Scientist: The target is a LytR/AlgR family response regulator transcription factor from Bifidobacterium, possibly a single domain of it: MRIPLADIRYLDVRRNYVTVHADRDYTVKRPLGEFEAELGDGFCRVGRAMIVNLRRIRCVGRSSVQLTDGTTLPLPRGAYEPLNRAIIDQT

The starting nanobody, numbered sequentially, is: EVQLVESGGGLVQPGGSLRLSCAASGRIGIILSMGWYRQAPGKGRELVAGINLIVDRIGYADSVKGRFTISRDNAKNTLYLQMNSLRPEDTAVYYCAFKLLFTSGNTLYWKDYWGQGTLVTVSS

Colleague: All structures and binding changes here are a model's predictions, not measurements.

Scientist: The first mutant combines I54V, T103V and T107S. In the binder, Ile54 touches target Val28, Thr103 hydrogen-bonds to target Glu38 and meets Leu39, and Thr107 rests against target Arg2.

Colleague: It is expected to enhance affinity and becomes the baseline. Val103 keeps only a backbone hydrogen bond to Glu38 but adds contact with target Leu5, Ser107 hydrogen-bonds to Arg2, and Val54 makes little contact. Valine plausibly suits the two leucines, though the substitutions share the credit.

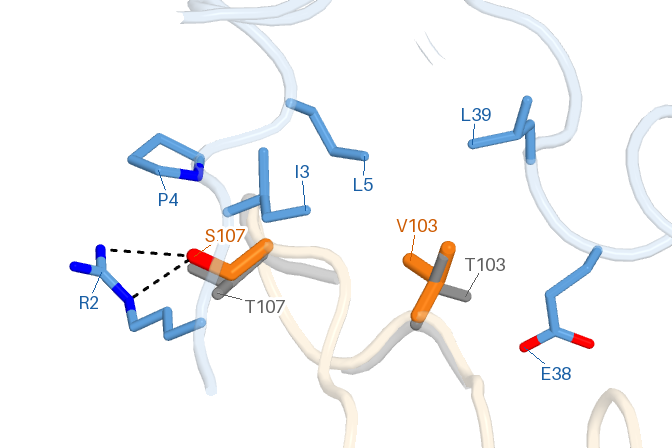
T103V and T107S near target Arg2, Leu5, Glu38 and Leu39, with old side chains gray, new ones orange and target residues blue. Only one of the repeated predictions is pictured each time, with dashes for its possible hydrogen bonds; the discussion ignores those that don't recur across predictions.

Scientist: What about L108I? This CDR3 leucine contacts target Ile3 and Ile8, with a backbone bond to Ile3.

Colleague: That scores far below the baseline. Ile108 keeps the backbone bond and Ile8, but trades packing against Ile3 for target Leu5 and Leu39. Branching nearer the backbone may fit this hydrophobic patch poorly.

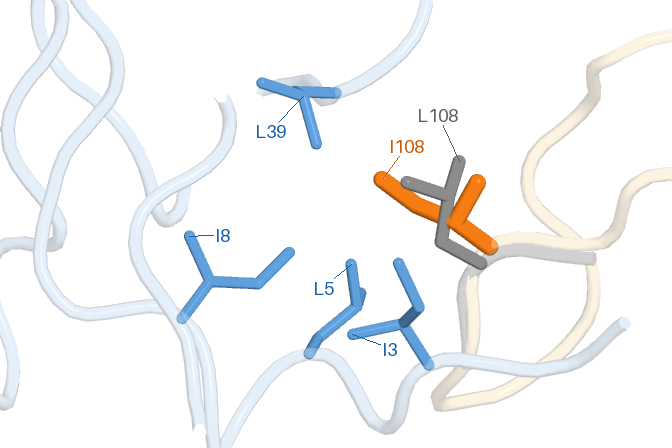
L108I among target Ile3, Leu5, Ile8 and Leu39.

Scientist: And W110F? Trp110 pairs its backbone with target Met1 and lies against Met1, Tyr26 and Val28.

Colleague: Predicted affinity is essentially unchanged, so tryptophan stays. Phe110 holds on to Met1 and touches target Ile3 instead of the other two. Either ring seems adequate.

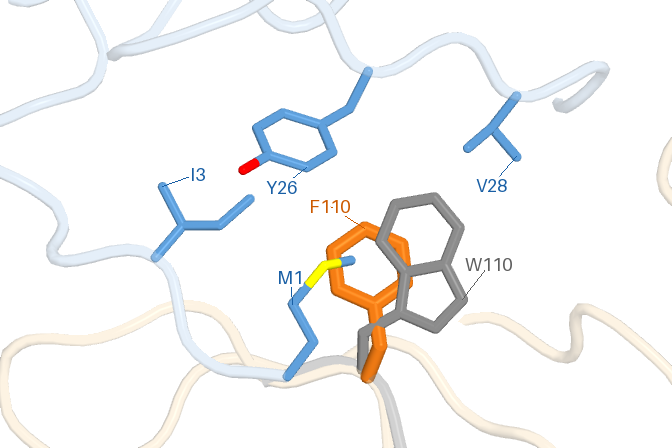
W110F with target Met1, Ile3, Tyr26 and Val28.

Scientist: How does L101R fare, replacing the CDR3 leucine against target Phe35?

Colleague: It is expected to reduce affinity sharply, and the model cannot place the binder reliably. A charged side chain probably suits that nonpolar contact badly.

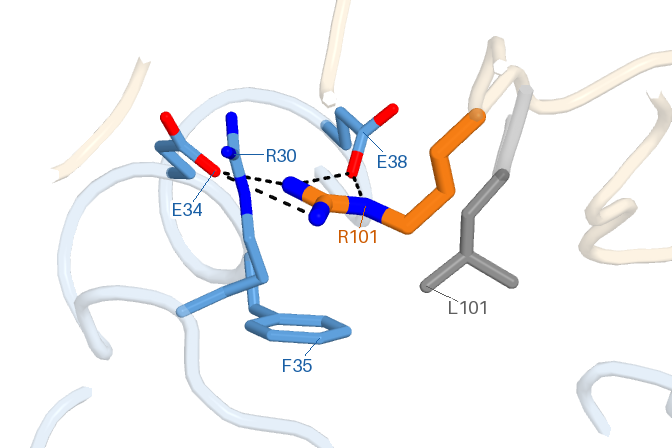
L101R near target Arg30, Glu34, Phe35 and Glu38.

Scientist: Next come G29I and N106D. Gly29 in CDR1 grazes target Glu38, and Asn106 bonds backbone to backbone with target Leu5.

Colleague: The pair scores below the baseline. Asp106 keeps that bond and adds a salt bridge to target Arg2, while Ile29 finds no stable contact. The isoleucine may cost more than the bridge gains, but either substitution could be responsible.

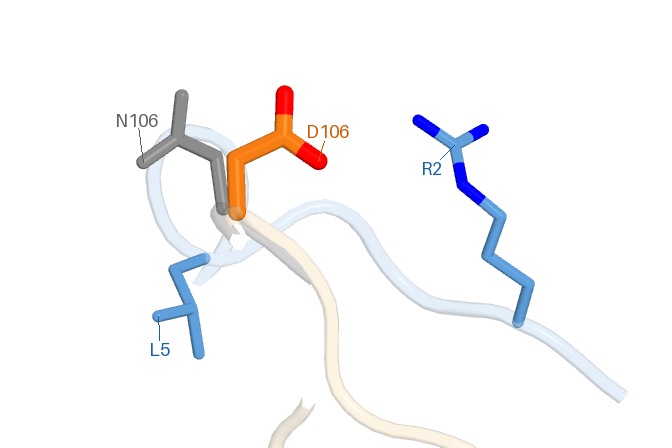
N106D with target Arg2 and Leu5.

Scientist: Consider L101T, V103T and S107T. Leu101 touches target Phe35, Val103 meets target Leu5, Glu38 and Leu39, and Ser107 bonds to target Arg2.

Colleague: Together they are expected to reduce affinity greatly. Thr101 has no lasting contact, Thr103 regains hydrogen bonds to Glu38 but loses Leu5, and Thr107 drops the Arg2 bond. Lost hydrophobic packing is a likely cause.

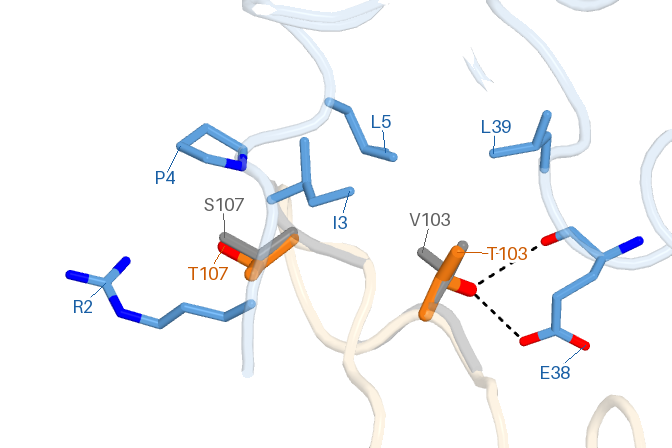
V103T and S107T near target Arg2, Leu5, Glu38 and Leu39.

Scientist: What of G29E with L53P? Gly29 skims target Glu38, and Leu53 in CDR2 brushes target Lys29 and Arg30.

Colleague: This mutant scores far below the baseline, with no dependable binding arrangement. Glutamate might repel Glu38, or proline might distort CDR2.

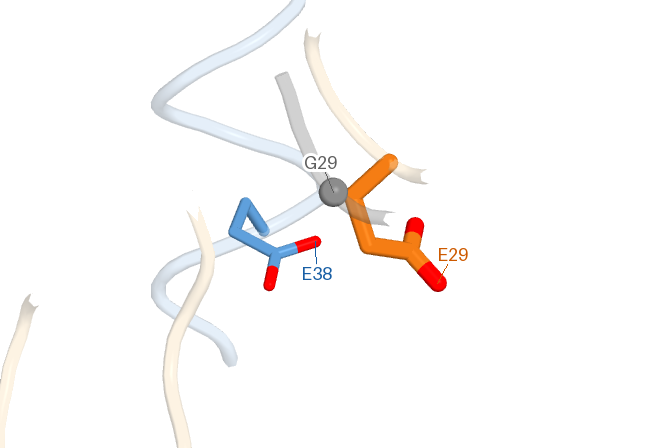
G29E beside target Glu38.

Scientist: And F102R, where the CDR3 phenylalanine only just reaches target Glu38?

Colleague: It is expected to enhance affinity, so Arg102 joins the baseline. Its contact with Glu38 remains marginal, and binder Leu108 loses target Ile8, so contacts don't explain the gain. Longer-range attraction to Glu38 is one possibility.

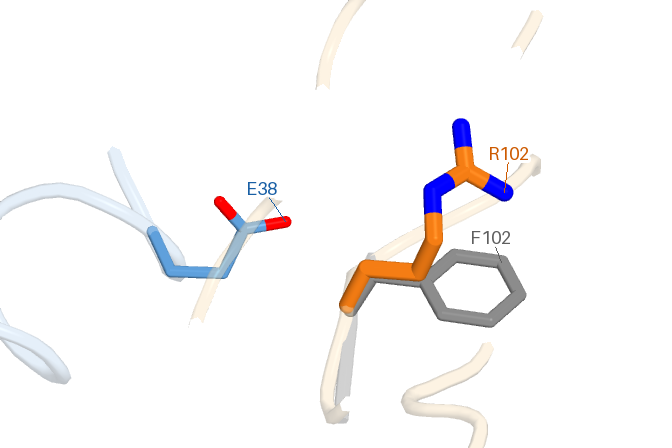
F102R beside target Glu38.

Scientist: Now R102Y with W110F. Arg102 grazes target Glu38, while Trp110 bonds to target Met1 and contacts Met1 and Val28.

Colleague: The result scores far below the baseline. Tyr102 is equally peripheral, Phe110 swaps Val28 for target Ile3, and binder Arg72 comes near the like-charged target Arg30. W110F alone was neutral on the earlier baseline, which casts suspicion on R102Y.

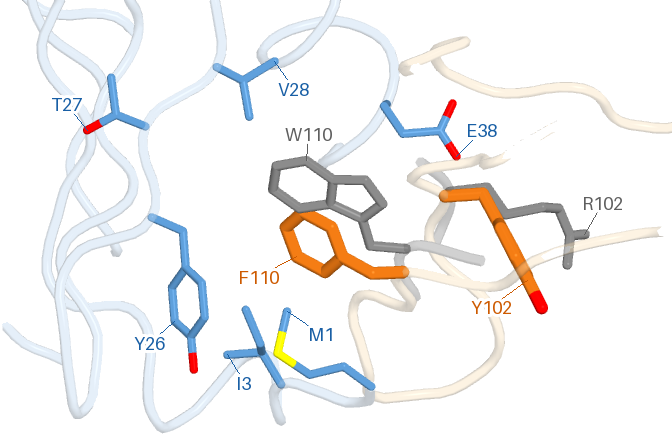
R102Y and W110F with target Met1, Ile3, Tyr26, Val28 and Glu38.

Scientist: How about G29L and R102S? Both existing residues sit at the fringe of target Glu38.

Colleague: They are expected to reduce affinity substantially, and the predicted complex becomes uncertain. Leucine's bulk or the lost positive charge could be the cause.

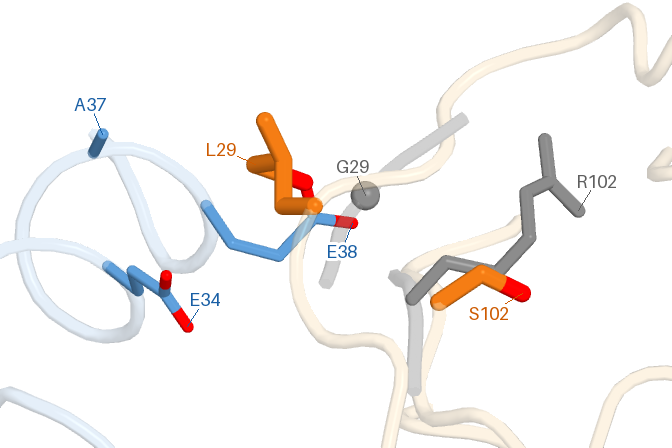
G29L and R102S near target Glu34, Ala37 and Glu38.

Scientist: Then G29N with Y109E? Gly29 hardly meets target Glu38, and Tyr109 in CDR3 leans on target Arg2.

Colleague: This scores above the baseline and replaces it. Asn29 contacts target Ala37 and Glu38 and hydrogen-bonds to the latter. Glu109 stays against Arg2 and adds a salt bridge. Both look complementary to their partners, though their contributions can't be separated.

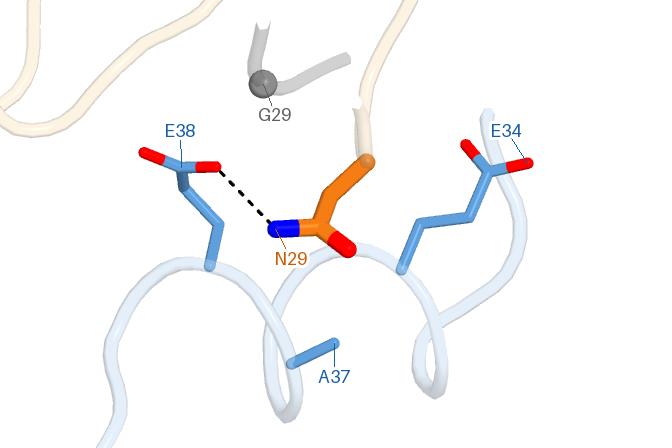
G29N with target Glu34, Ala37 and Glu38.

Scientist: What does S107T do alone, given the serine's hydrogen bond to target Arg2?

Colleague: It scores level with the baseline, and serine is kept. Thr107 loses the bond but touches target Arg2, Ile3 and Pro4, so extra packing may compensate.

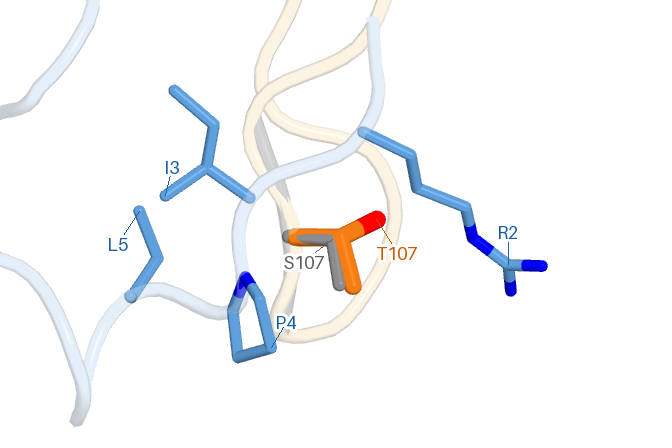
S107T along target Arg2, Ile3, Pro4 and Leu5.

Scientist: And R102G, removing the side chain that brushes target Glu38?

Colleague: It is expected to reduce affinity steeply. Contacts shift only a little: binder Asn29 loses target Ala37, and Leu108 gains packing against target Ile3. Arginine's charge may matter at a distance, or glycine may loosen the loop.

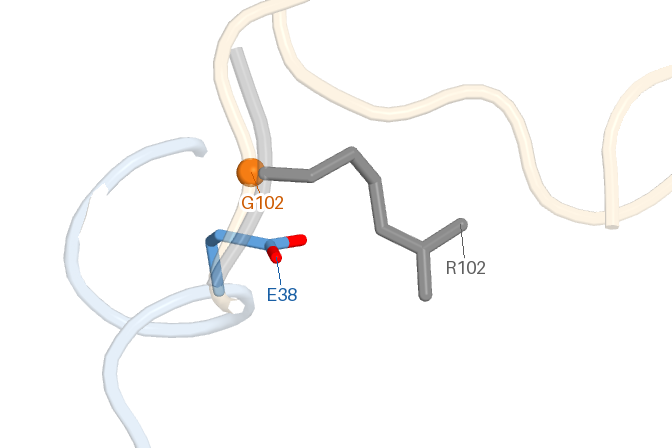
R102G beside target Glu38.

Scientist: Take L53Q with E109P. Leu53 lightly touches target Lys29 and Arg30, and Glu109 forms its salt bridge with target Arg2.

Colleague: That scores far below the baseline. Gln53 stays marginal, and Pro109 touches Arg2 without the bridge. Binder Leu101 also loses target Phe35, and Val103 loses target Leu5, suggesting that proline may disturb CDR3 more widely.

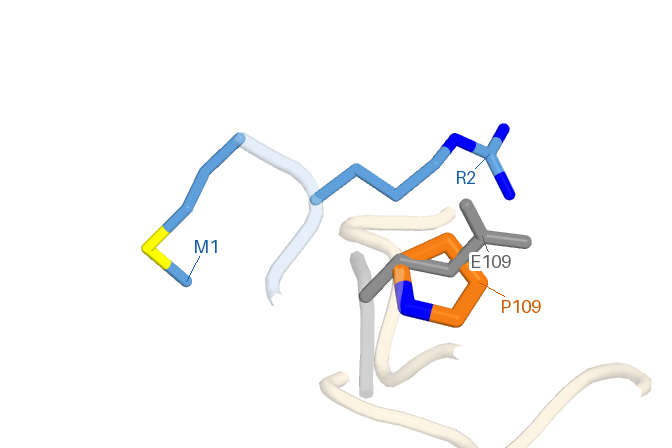
E109P with target Met1 and Arg2.

Scientist: What about N29R and L108H? Asn29 engages target Ala37 and Glu38, while Leu108 bonds to target Ile3 and contacts Ile8.

Colleague: The combination is expected to reduce affinity severely, and no convincing docked structure emerges. Histidine may be too polar for its hydrophobic surroundings, or arginine too large for the asparagine's place.

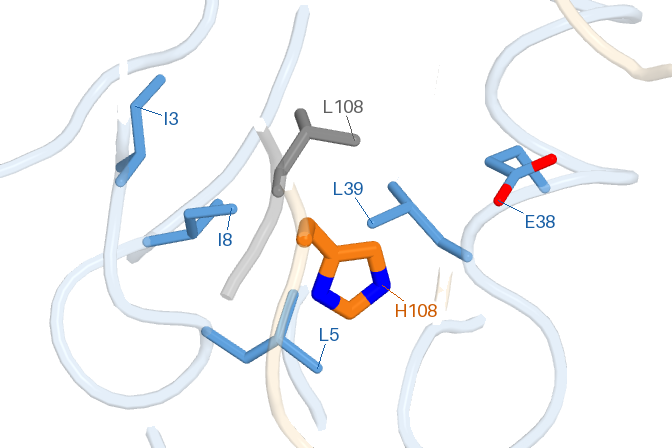
L108H overlaid on the baseline's pose, with target Ile3, Leu5, Ile8, Glu38 and Leu39.

Scientist: And L53D with E109R? Leu53 skirts target Lys29 and Arg30, and Glu109 pairs with target Arg2.

Colleague: The mutant scores below the baseline. Asp53 gains a salt bridge to Arg30, but Arg109 puts positive charge beside Arg2, and binder Arg27 loses its bridge to target Glu38. Those costs probably outweigh the new pair.

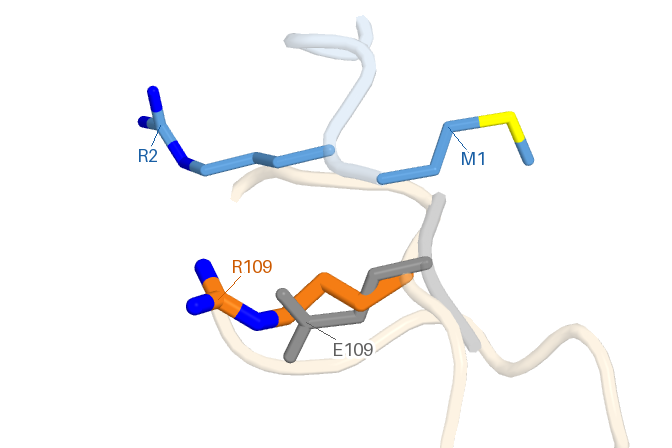
E109R with target Met1 and Arg2.

Scientist: How do N29T and N106T fare? Asn29 touches target Ala37 and bonds to Glu38, and Asn106 pairs with the backbone of target Leu5.

Colleague: They are expected to reduce affinity. Both hydrogen bonds survive, but Thr29 no longer packs against Ala37 or Glu38. That may explain the drop, though Thr106 could contribute.

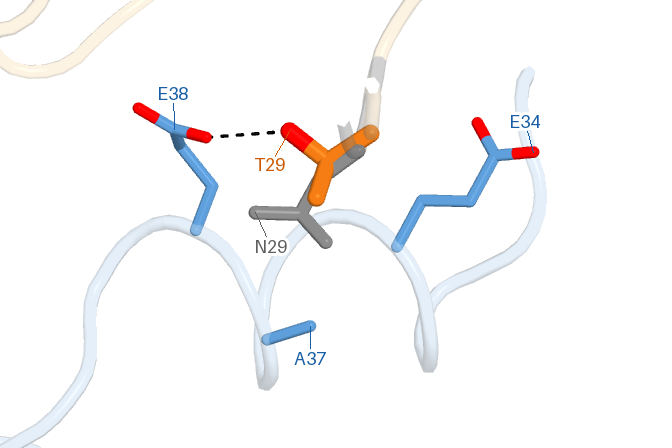
N29T with target Glu34, Ala37 and Glu38.

Scientist: Which design comes out best overall?

Colleague: The one carrying G29N, I54V, F102R, T103V, T107S and Y109E. It scores far above the start, with a confidently predicted interface: EVQLVESGGGLVQPGGSLRLSCAASGRINIILSMGWYRQAPGKGRELVAGINLVVDRIGYADSVKGRFTISRDNAKNTLYLQMNSLRPEDTAVYYCAFKLLRVSGNSLEWKDYWGQGTLVTVSS

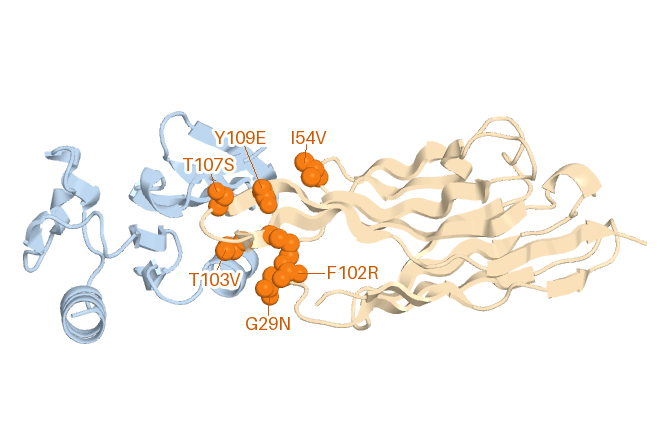
The final complex, with the target pale blue, the binder pale orange and changed side chains as orange spheres.

Scientist: So what does this target want from a binder?

Colleague: The predictions favor a CDR3 that runs along the target's first residues, with binder positions 106, 108 and 110 forming backbone bonds to target Leu5, Ile3 and Met1. They favor hydrophobic side chains nearby: Leu101 against target Met1 and Phe35, Val103 against target Leu5 and Leu39, Leu108 against target Ile8, and an aromatic ring at 110. Beside target Arg2, they prefer glutamate at binder position 109 and accept serine or threonine at 107.

Around target Glu38, the favored binder has Arg27 for a salt bridge, Asn29 for a hydrogen bond, Ile30 for packing, and Arg102, which matters despite little direct contact.

The predictions argue against arginine at 101, isoleucine at 108 and giving up Arg102. Less certainly, because other substitutions accompany them, they disfavor bulky or charged residues at 29, threonine at 101, histidine at 108, and proline or positive charge at 109.